Reading a minibinder interface on a PilZ domain protein

The target, a PilZ domain-containing protein from Methylobacterium: MFERRTSERVVIKQIGSIALDEHRSASCLIYDHSEGGVRLTLPNAVDVPEVFVLSMEQSAAPRVCKVIWRKDEEVGAKFHVPSSRPSIRKA

The starting binder, a helical design of 83 residues: MSEFERLFRRLSPRSQKFAEWLLRQRRRLIRRAKRRSKREVIEELEVIVKFLKKRIRENPNPVFQYILKLFEELLEKFRKANQ

Structure prediction before any mutation:
Amino acid sequence: MFERRTSERVVIKQIGSIALDEHRSASCLIYDHSEGGVRLTLPNAVDVPEVFVLSMEQSAAPRVCKVIWRKDEEVGAKFHVPSSRPSIRKA
Amino acid sequence: MSEFERLFRRLSPRSQKFAEWLLRQRRRLIRRAKRRSKREVIEELEVIVKFLKKRIRENPNPVFQYILKLFEELLEKFRKANQ
Repeated sequence: MFERRTSERVVIKQIGSIALDEHRSASCLIYDHSEGGVRLTLPNAVDVPEVFVLSMEQSAAPRVCKVIWRKDEEVGAKFHVPSSRPSIRKA
Repeated sequence: MSEFERLFRRLSPRSQKFAEWLLRQRRRLIRRAKRRSKREVIEELEVIVKFLKKRIRENPNPVFQYILKLFEELLEKFRKANQ
């Protein structure tokens, strides 16, 4: 389960873009993220699909995310981790 | 009624919600700033200012230009206080 942090880590760190569907995207503000997940805010958080592609300004490649929780104008999501790499699982 | 309020009321419901969300982010940031380092507040404001400039460039609107000014004034205040 992704950690939810409400104190010192509630600081906006970068801009992101959420793919809503094949033709639309929504800009968002991203807090700290971890190896496993991300916390973000946007005005229309209810419109974020349960599974979405996230482009983070500070990252070269977009990530597939799954919503874990929604609260107010925030979304907590985990990154999809490819299951075909057993060596990652052992580390 | 001020000209800003008239322009705000003419925004779509989605744009009104976006403007209100931005103003809430500003109020929250001001509250947090009392308990945070000026450096952290400046960094957060720089991200928000960049975010808002990108949105305005894509879809210009005097309401969002005014909100940008509010964030820029706040950023300048903290930059001066950090010197």

The site combines target strands bearing Ile15, Leu29 and Thr41 with loops bearing Ile12, Pro43, Glu57 and Glu73. The binder meets it mainly through helices 2 and 3. Every structure and binding outcome here comes from computation, not measurement. Each step edits the best design so far; replaced residues are the binder's, and the residues they touch are the target's.

Step 1. What follows from histidine in place of Arg14, leucine in place of Lys17 and Arg28, and glutamate in place of Lys50? The first two graze Asn44, while Arg28 and Lys50 form salt bridges with Glu73 and Glu57. Prediction: binding is much weaker. His14 hydrogen-bonds to Asn44, but both bridges vanish, probably costing more than that bond returns.

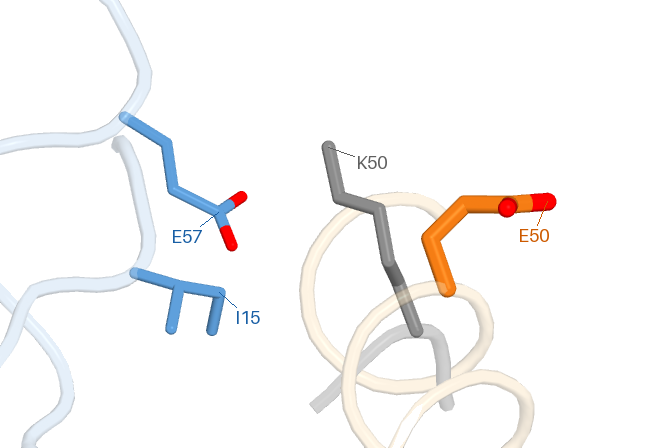
Glutamate in place of Lys50 beside Ile15 and Glu57, with the old side chain gray, the new orange and target residues blue. Throughout, dashed lines are the polar contacts of just the one model drawn; the text follows the consensus of the predictions, so the two can differ.

Step 2. How about methionine in place of Phe18, isoleucine for Trp21, glutamate for Val47 and threonine for Phe51? Phe18 touches Pro43; Trp21 lies against Leu29, Thr41, Leu42, Pro43 and Glu73; Val47 covers Ile12 through Gln14; Phe51 covers Ile15 and Ser27 through Leu29. Prediction: very harmful. No reliable complex emerges, plausibly because two broad rings shrink together.

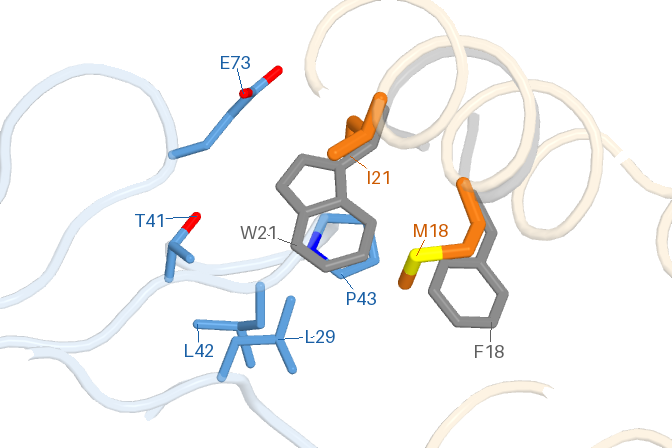
Isoleucine for Trp21 and methionine for Phe18, overlaid on the earlier pose near target Leu29, Thr41 and Pro43.

Step 3. What of tyrosine in place of Lys17, glutamine for Trp21, histidine for Arg36 and serine for Phe51? Trp21 also hydrogen-bonds to Thr41, and Arg36 touches Glu8. Prediction: the edits greatly weaken binding, leaving its geometry uncertain. Smaller polar groups probably cannot cover the hydrophobic surface around Leu29.

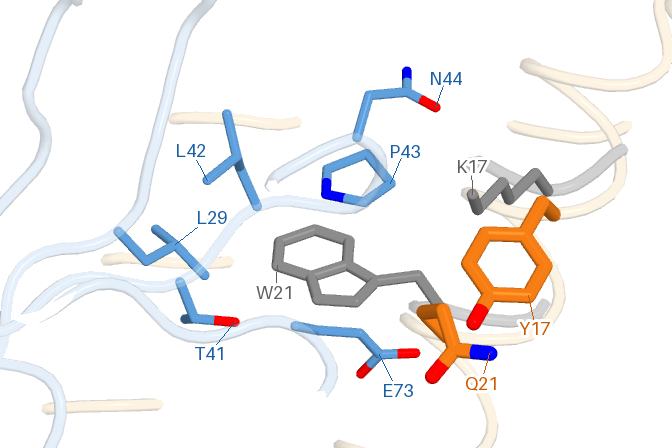
Glutamine for Trp21 and tyrosine for Lys17, overlaid on the earlier pose near target Leu29, Pro43 and Asn44.

Step 4. Suppose we put lysine in place of Arg14, arginine for Lys17, and tyrosine for both Arg24 and Phe51? Arg24, on helix 2, pairs with Glu73. Prediction: far weaker binding, with no dependable placement. Three edits are chemically mild, so removing the charge at 24 is a reasonable suspect.

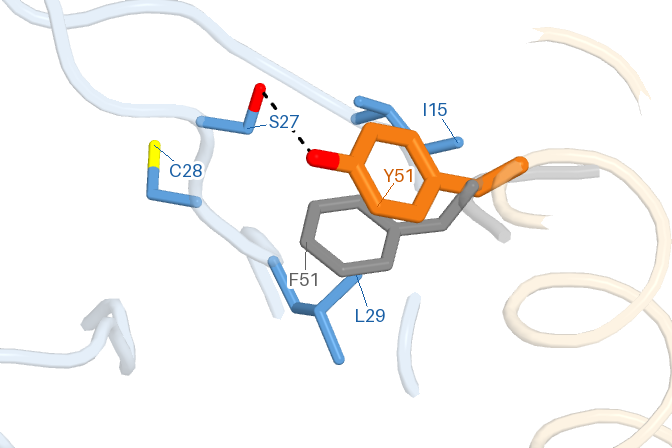
Tyrosine for Phe51 beside target Ile15, Ser27, Cys28 and Leu29.

Step 5. What happens with glutamine in place of Arg36, arginine for Glu44, lysine for Ile48 and serine for Phe51? On helix 3, Glu44 rests on Val11 and Ile12, and Ile48 on Ile12. Prediction: the variant binds far more weakly and cannot be placed with confidence. Positive charges against this greasy stretch, and the missing ring, may both contribute.

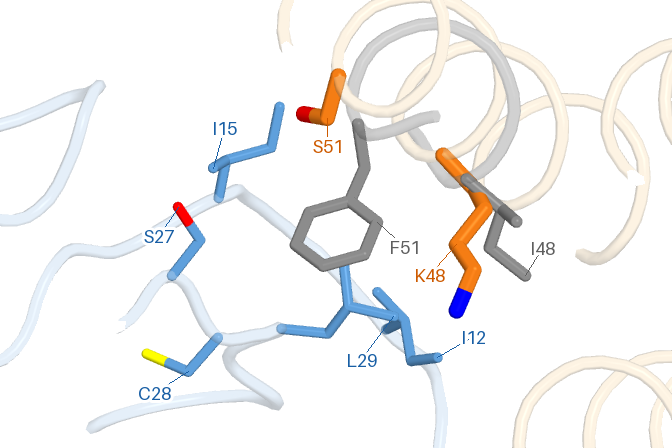
Serine for Phe51 and lysine for Ile48, overlaid on the earlier pose near target Ile12, Ile15 and Leu29.

Step 6. And serine in place of Glu44, valine for Ile48, lysine for Gln65 and glutamine for Glu72? The first two touch Ile12; the others, on helix 4, have no lasting contact. Prediction: harmless, but no gain, so the starting design stays. Ser44 hydrogen-bonds to the Ile12 backbone and binder Glu43 pairs with Lys13, perhaps offsetting looser packing at 48 and 51.

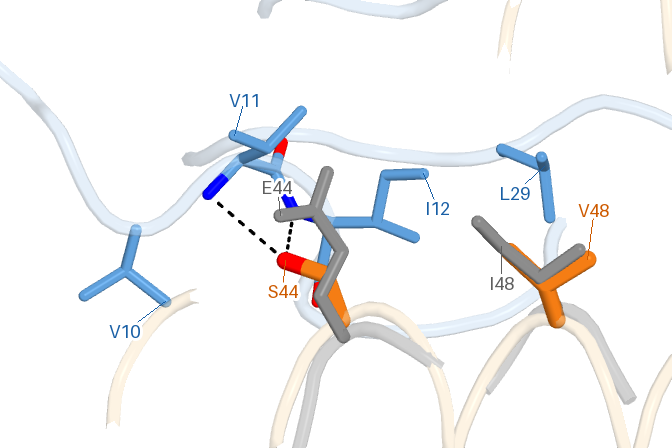
Serine for Glu44 and valine for Ile48 beside target Val11, Ile12 and Leu29.

Step 7. What comes of threonine in place of Lys17, tyrosine for Gln25, tryptophan for Glu44 and arginine for Phe51? Gln25 only brushes Ile12, Thr41 and Glu73. Prediction: severely harmful, with no trustworthy complex. Tryptophan may crowd the Ile12 loop, and arginine brings charge to a largely nonpolar patch.

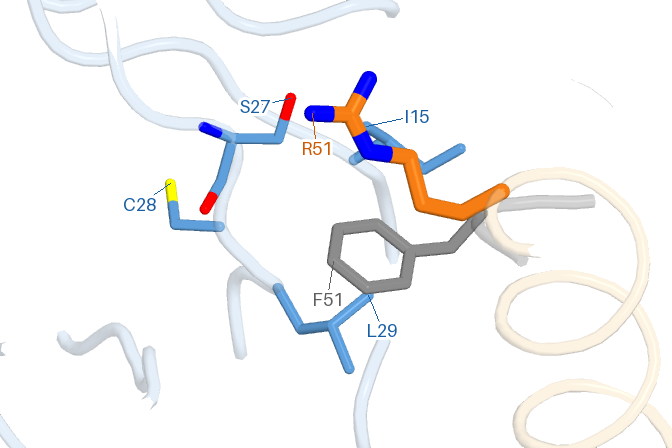
Arginine for Phe51, overlaid on the earlier pose near target Ile15 and Leu29.

Step 8. Now consider methionine in place of Arg24 and Phe51, isoleucine for Glu43 and glutamine for Glu44: what changes? Of these, only Glu43 lacks a steady contact. Prediction: binding weakens sharply, and the docking is unresolved. Methionine offers neither a charge for Glu73 nor a flat face for the strands, and either loss could matter.

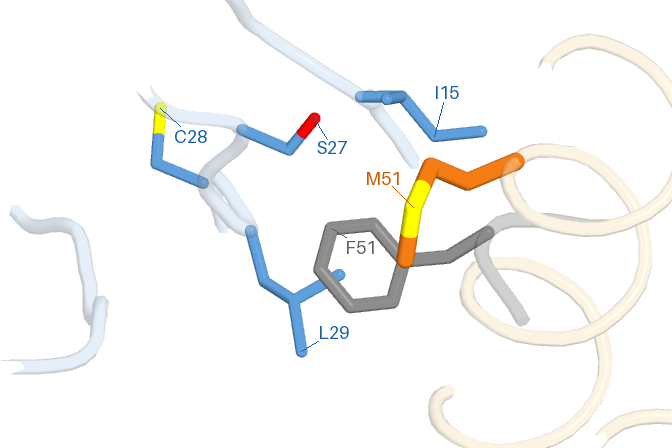
Methionine for Phe51 beside target Ile15, Ser27, Cys28 and Leu29.

Step 9. What about arginine in place of Lys50 and alanine for Ile67? Lys50 leans on Ile15 while pairing with Glu57; Ile67 has no steady target contact. Prediction: binding is stronger, and both edits carry forward. Arg50 keeps both contacts, and binder Arg14 gains a bridge to target Asp47. Arginine's broader charged group may suit Glu57, but neither edit is tested alone.

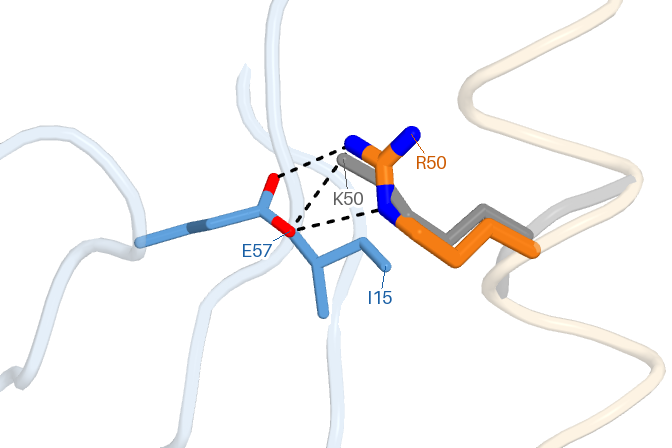
Arginine for Lys50 beside target Ile15 and Glu57.

Step 10. Where do aspartate in place of Trp21, tyrosine for Arg32 and Phe51, and leucine for Glu44 lead? Besides the two rings' packing, Arg32 and Glu44 now hydrogen-bond to the backbones of Val10 and Ile12. Prediction: much weaker binding, without a credible arrangement. Aspartate probably strips away packing while placing negative charge near Glu73.

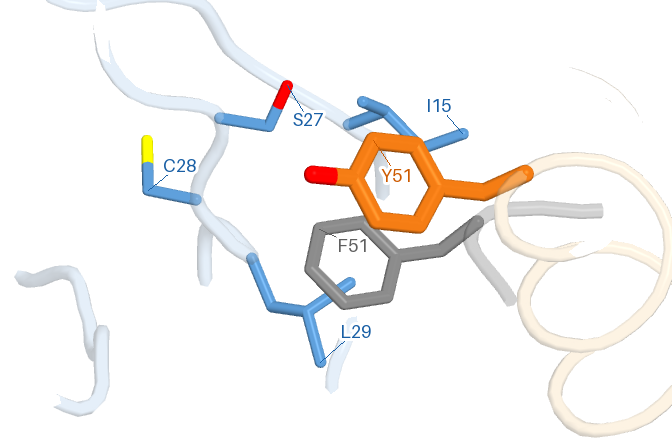
Tyrosine for Phe51, overlaid on the earlier pose near target Ile15 and Leu29.

Step 11. What if helix 2 takes asparagine in place of Lys17, leucine for Arg24, arginine for Gln25 and valine for Arg28? Both original arginines pair with Glu73, which Gln25 skims. Prediction: highly harmful, and the binder's position becomes uncertain. A new arginine at 25 apparently cannot make up for the two removed.

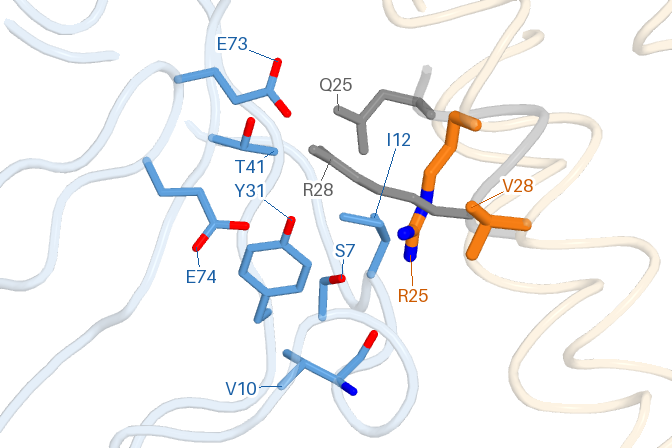
Arginine for Gln25 and valine for Arg28, overlaid on the earlier pose near target Tyr31, Thr41 and Glu73.

Step 12. How does the design take isoleucine in place of Arg14, tryptophan for Arg31, methionine for Arg35 and leucine for Arg36? Arg14 pairs with Asp47 and Arg35 with Glu8; Arg36 touches Val11, and Arg31 nothing consistently. Prediction: it binds much more weakly. Leu36 packs against Arg9 and Val11, but that seems poor compensation for two lost salt bridges.

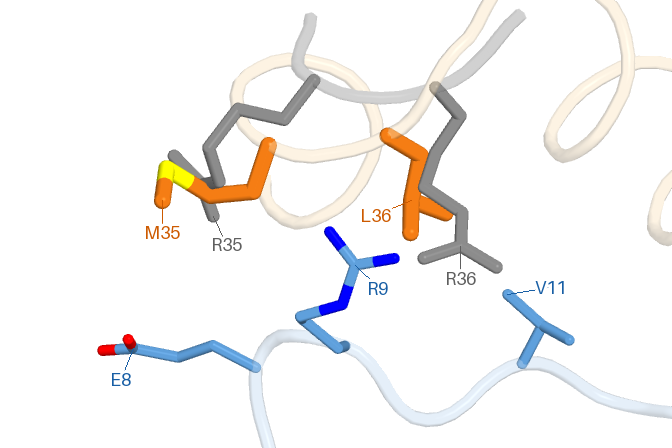
Leucine for Arg36 and methionine for Arg35 beside target Glu8, Arg9 and Val11.

Step 13. What do tyrosine in place of Arg24 and isoleucine for Glu44 do? The old residues bond to Glu73 and the Ile12 backbone, respectively. Prediction: they weaken binding greatly, and no clear binding mode remains. Tyrosine lacks the charge and isoleucine the hydrogen-bonding group, so either could be responsible.

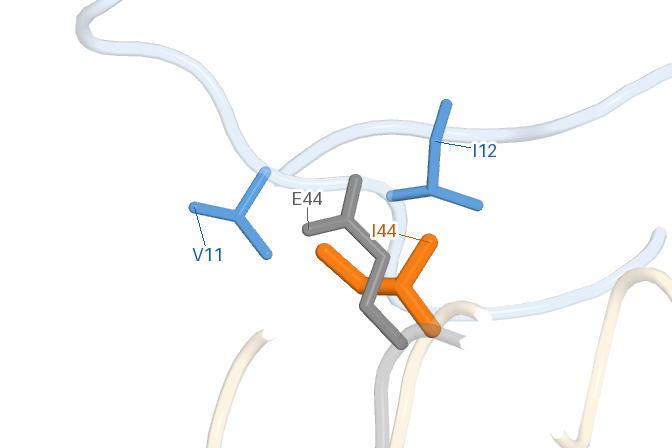
Isoleucine for Glu44, overlaid on the earlier pose near target Val11 and Ile12.

Step 14. What results from methionine in place of Phe18, glutamine for Arg36, leucine for Lys38 and serine for Glu44? Phe18 touches Pro43, Arg36 and Glu44 meet Val11, and Lys38 has no steady partner. Prediction: helpful, and all four carry forward. Met18 retains Pro43, Gln36 and Ser44 hydrogen-bond to the Val10 and Ile12 backbones, and binder Glu40 pairs with Arg9, although the Asp47 bridge goes. Shorter polar side chains may let the target loop settle closer.

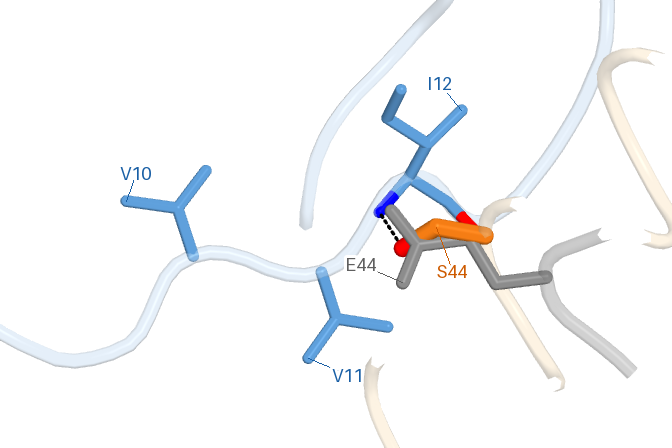
Serine for Glu44 beside target Val10, Val11 and Ile12.

Step 15. And if helix 3 receives aspartate in place of Glu40, isoleucine for Val49, and glutamine for Lys54 and Arg55? Only Glu40 has steady contacts, with Arg9 and Val11. Prediction: the design binds more tightly and is kept. Asp40 preserves those contacts, the glutamines graze Ile15 and Ser27, and binder Phe51 regains Cys28. These small shifts do not clearly explain the gain.

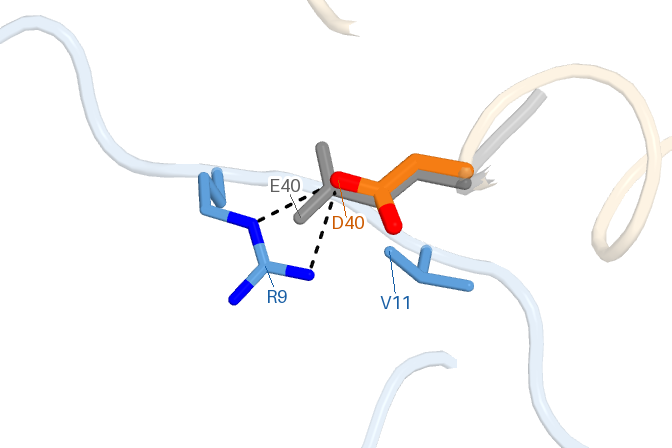
Aspartate for Glu40 beside target Arg9 and Val11.

Step 16. What should we expect from glycine in place of Arg32, aspartate for Val47, leucine for Phe51 and arginine for Gln54? These touch Val10, Ile12 through Gln14, the Leu29 patch and, faintly, Ile15. Prediction: binding is far weaker. Arg54 reaches Glu57, but Asp47 of the binder abandons Ile12, Leu51 misses Cys28, and the bridges from binder Arg28 and Asp40 break. The interface probably shifts as its packing thins.

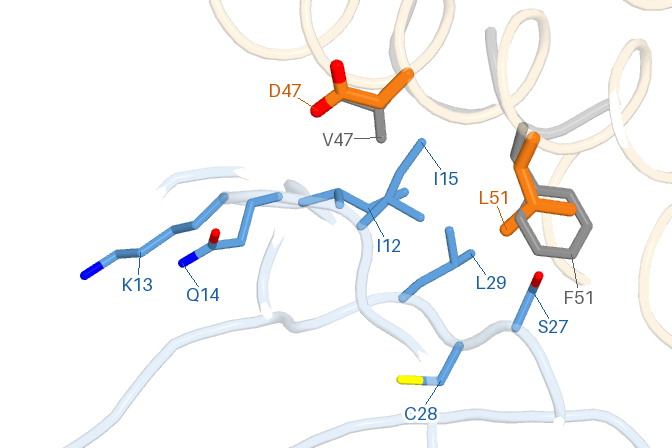
Leucine for Phe51 and aspartate for Val47 beside target Ile12, Ile15, Cys28 and Leu29.

Step 17. What about glutamate in place of Gln36, threonine for Val47, lysine for Arg50 and tyrosine for Phe51? The old residues engage the Val10 backbone, Ile12 through Gln14, Glu57 and the Leu29 patch. Prediction: harmless, with no advance, so the edits are not kept. Glu36 loses its backbone bond, Thr47 gains one to Ile12, and Lys50 and Tyr51 preserve their contacts. Tyrosine can evidently fit at 51, suggesting that accompanying edits drove the losses in steps 4 and 10.

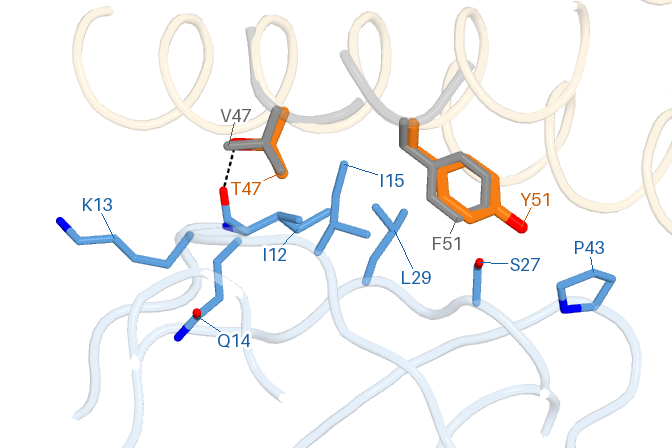
Tyrosine for Phe51 and threonine for Val47 beside target Ile12, Gln14, Ile15 and Leu29.

The best design combines steps 9, 14 and 15, and is predicted to bind far more tightly than the start, with a confidently modelled interface: MSEFERLFRRLSPRSQKMAEWLLRQRRRLIRRAKRQSLRDVIESLEVIIRFLKQQIRENPNPVFQYALKLFEELLEKFRKANQ

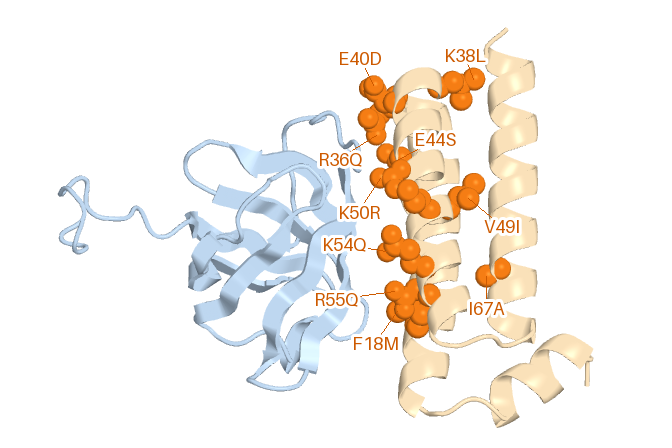
The final complex, target pale blue and binder pale orange, with side chains that differ from the start as orange spheres.

What does this target want? The predictions favor two aromatic anchors on the binder: tryptophan at 21 against Leu29, Thr41 and Pro43, and phenylalanine or tyrosine at 51 over Ile15 and Leu29. They favor arginines at 24 and 28 for Glu73, and a positive side chain at 50 for Glu57. Along the target's Arg9 to Ile12 loop, they favor an acid at 40, backbone hydrogen bonds from glutamine at 36 and serine at 44, and compact, uncharged side chains at 47 and 48.

They disfavor removing either ring, stripping the charges that face target glutamates, large hydrophobic residues at 44, and charge at 47 or 48. Since every step combines edits, these preferences are inferences from patterns across variants.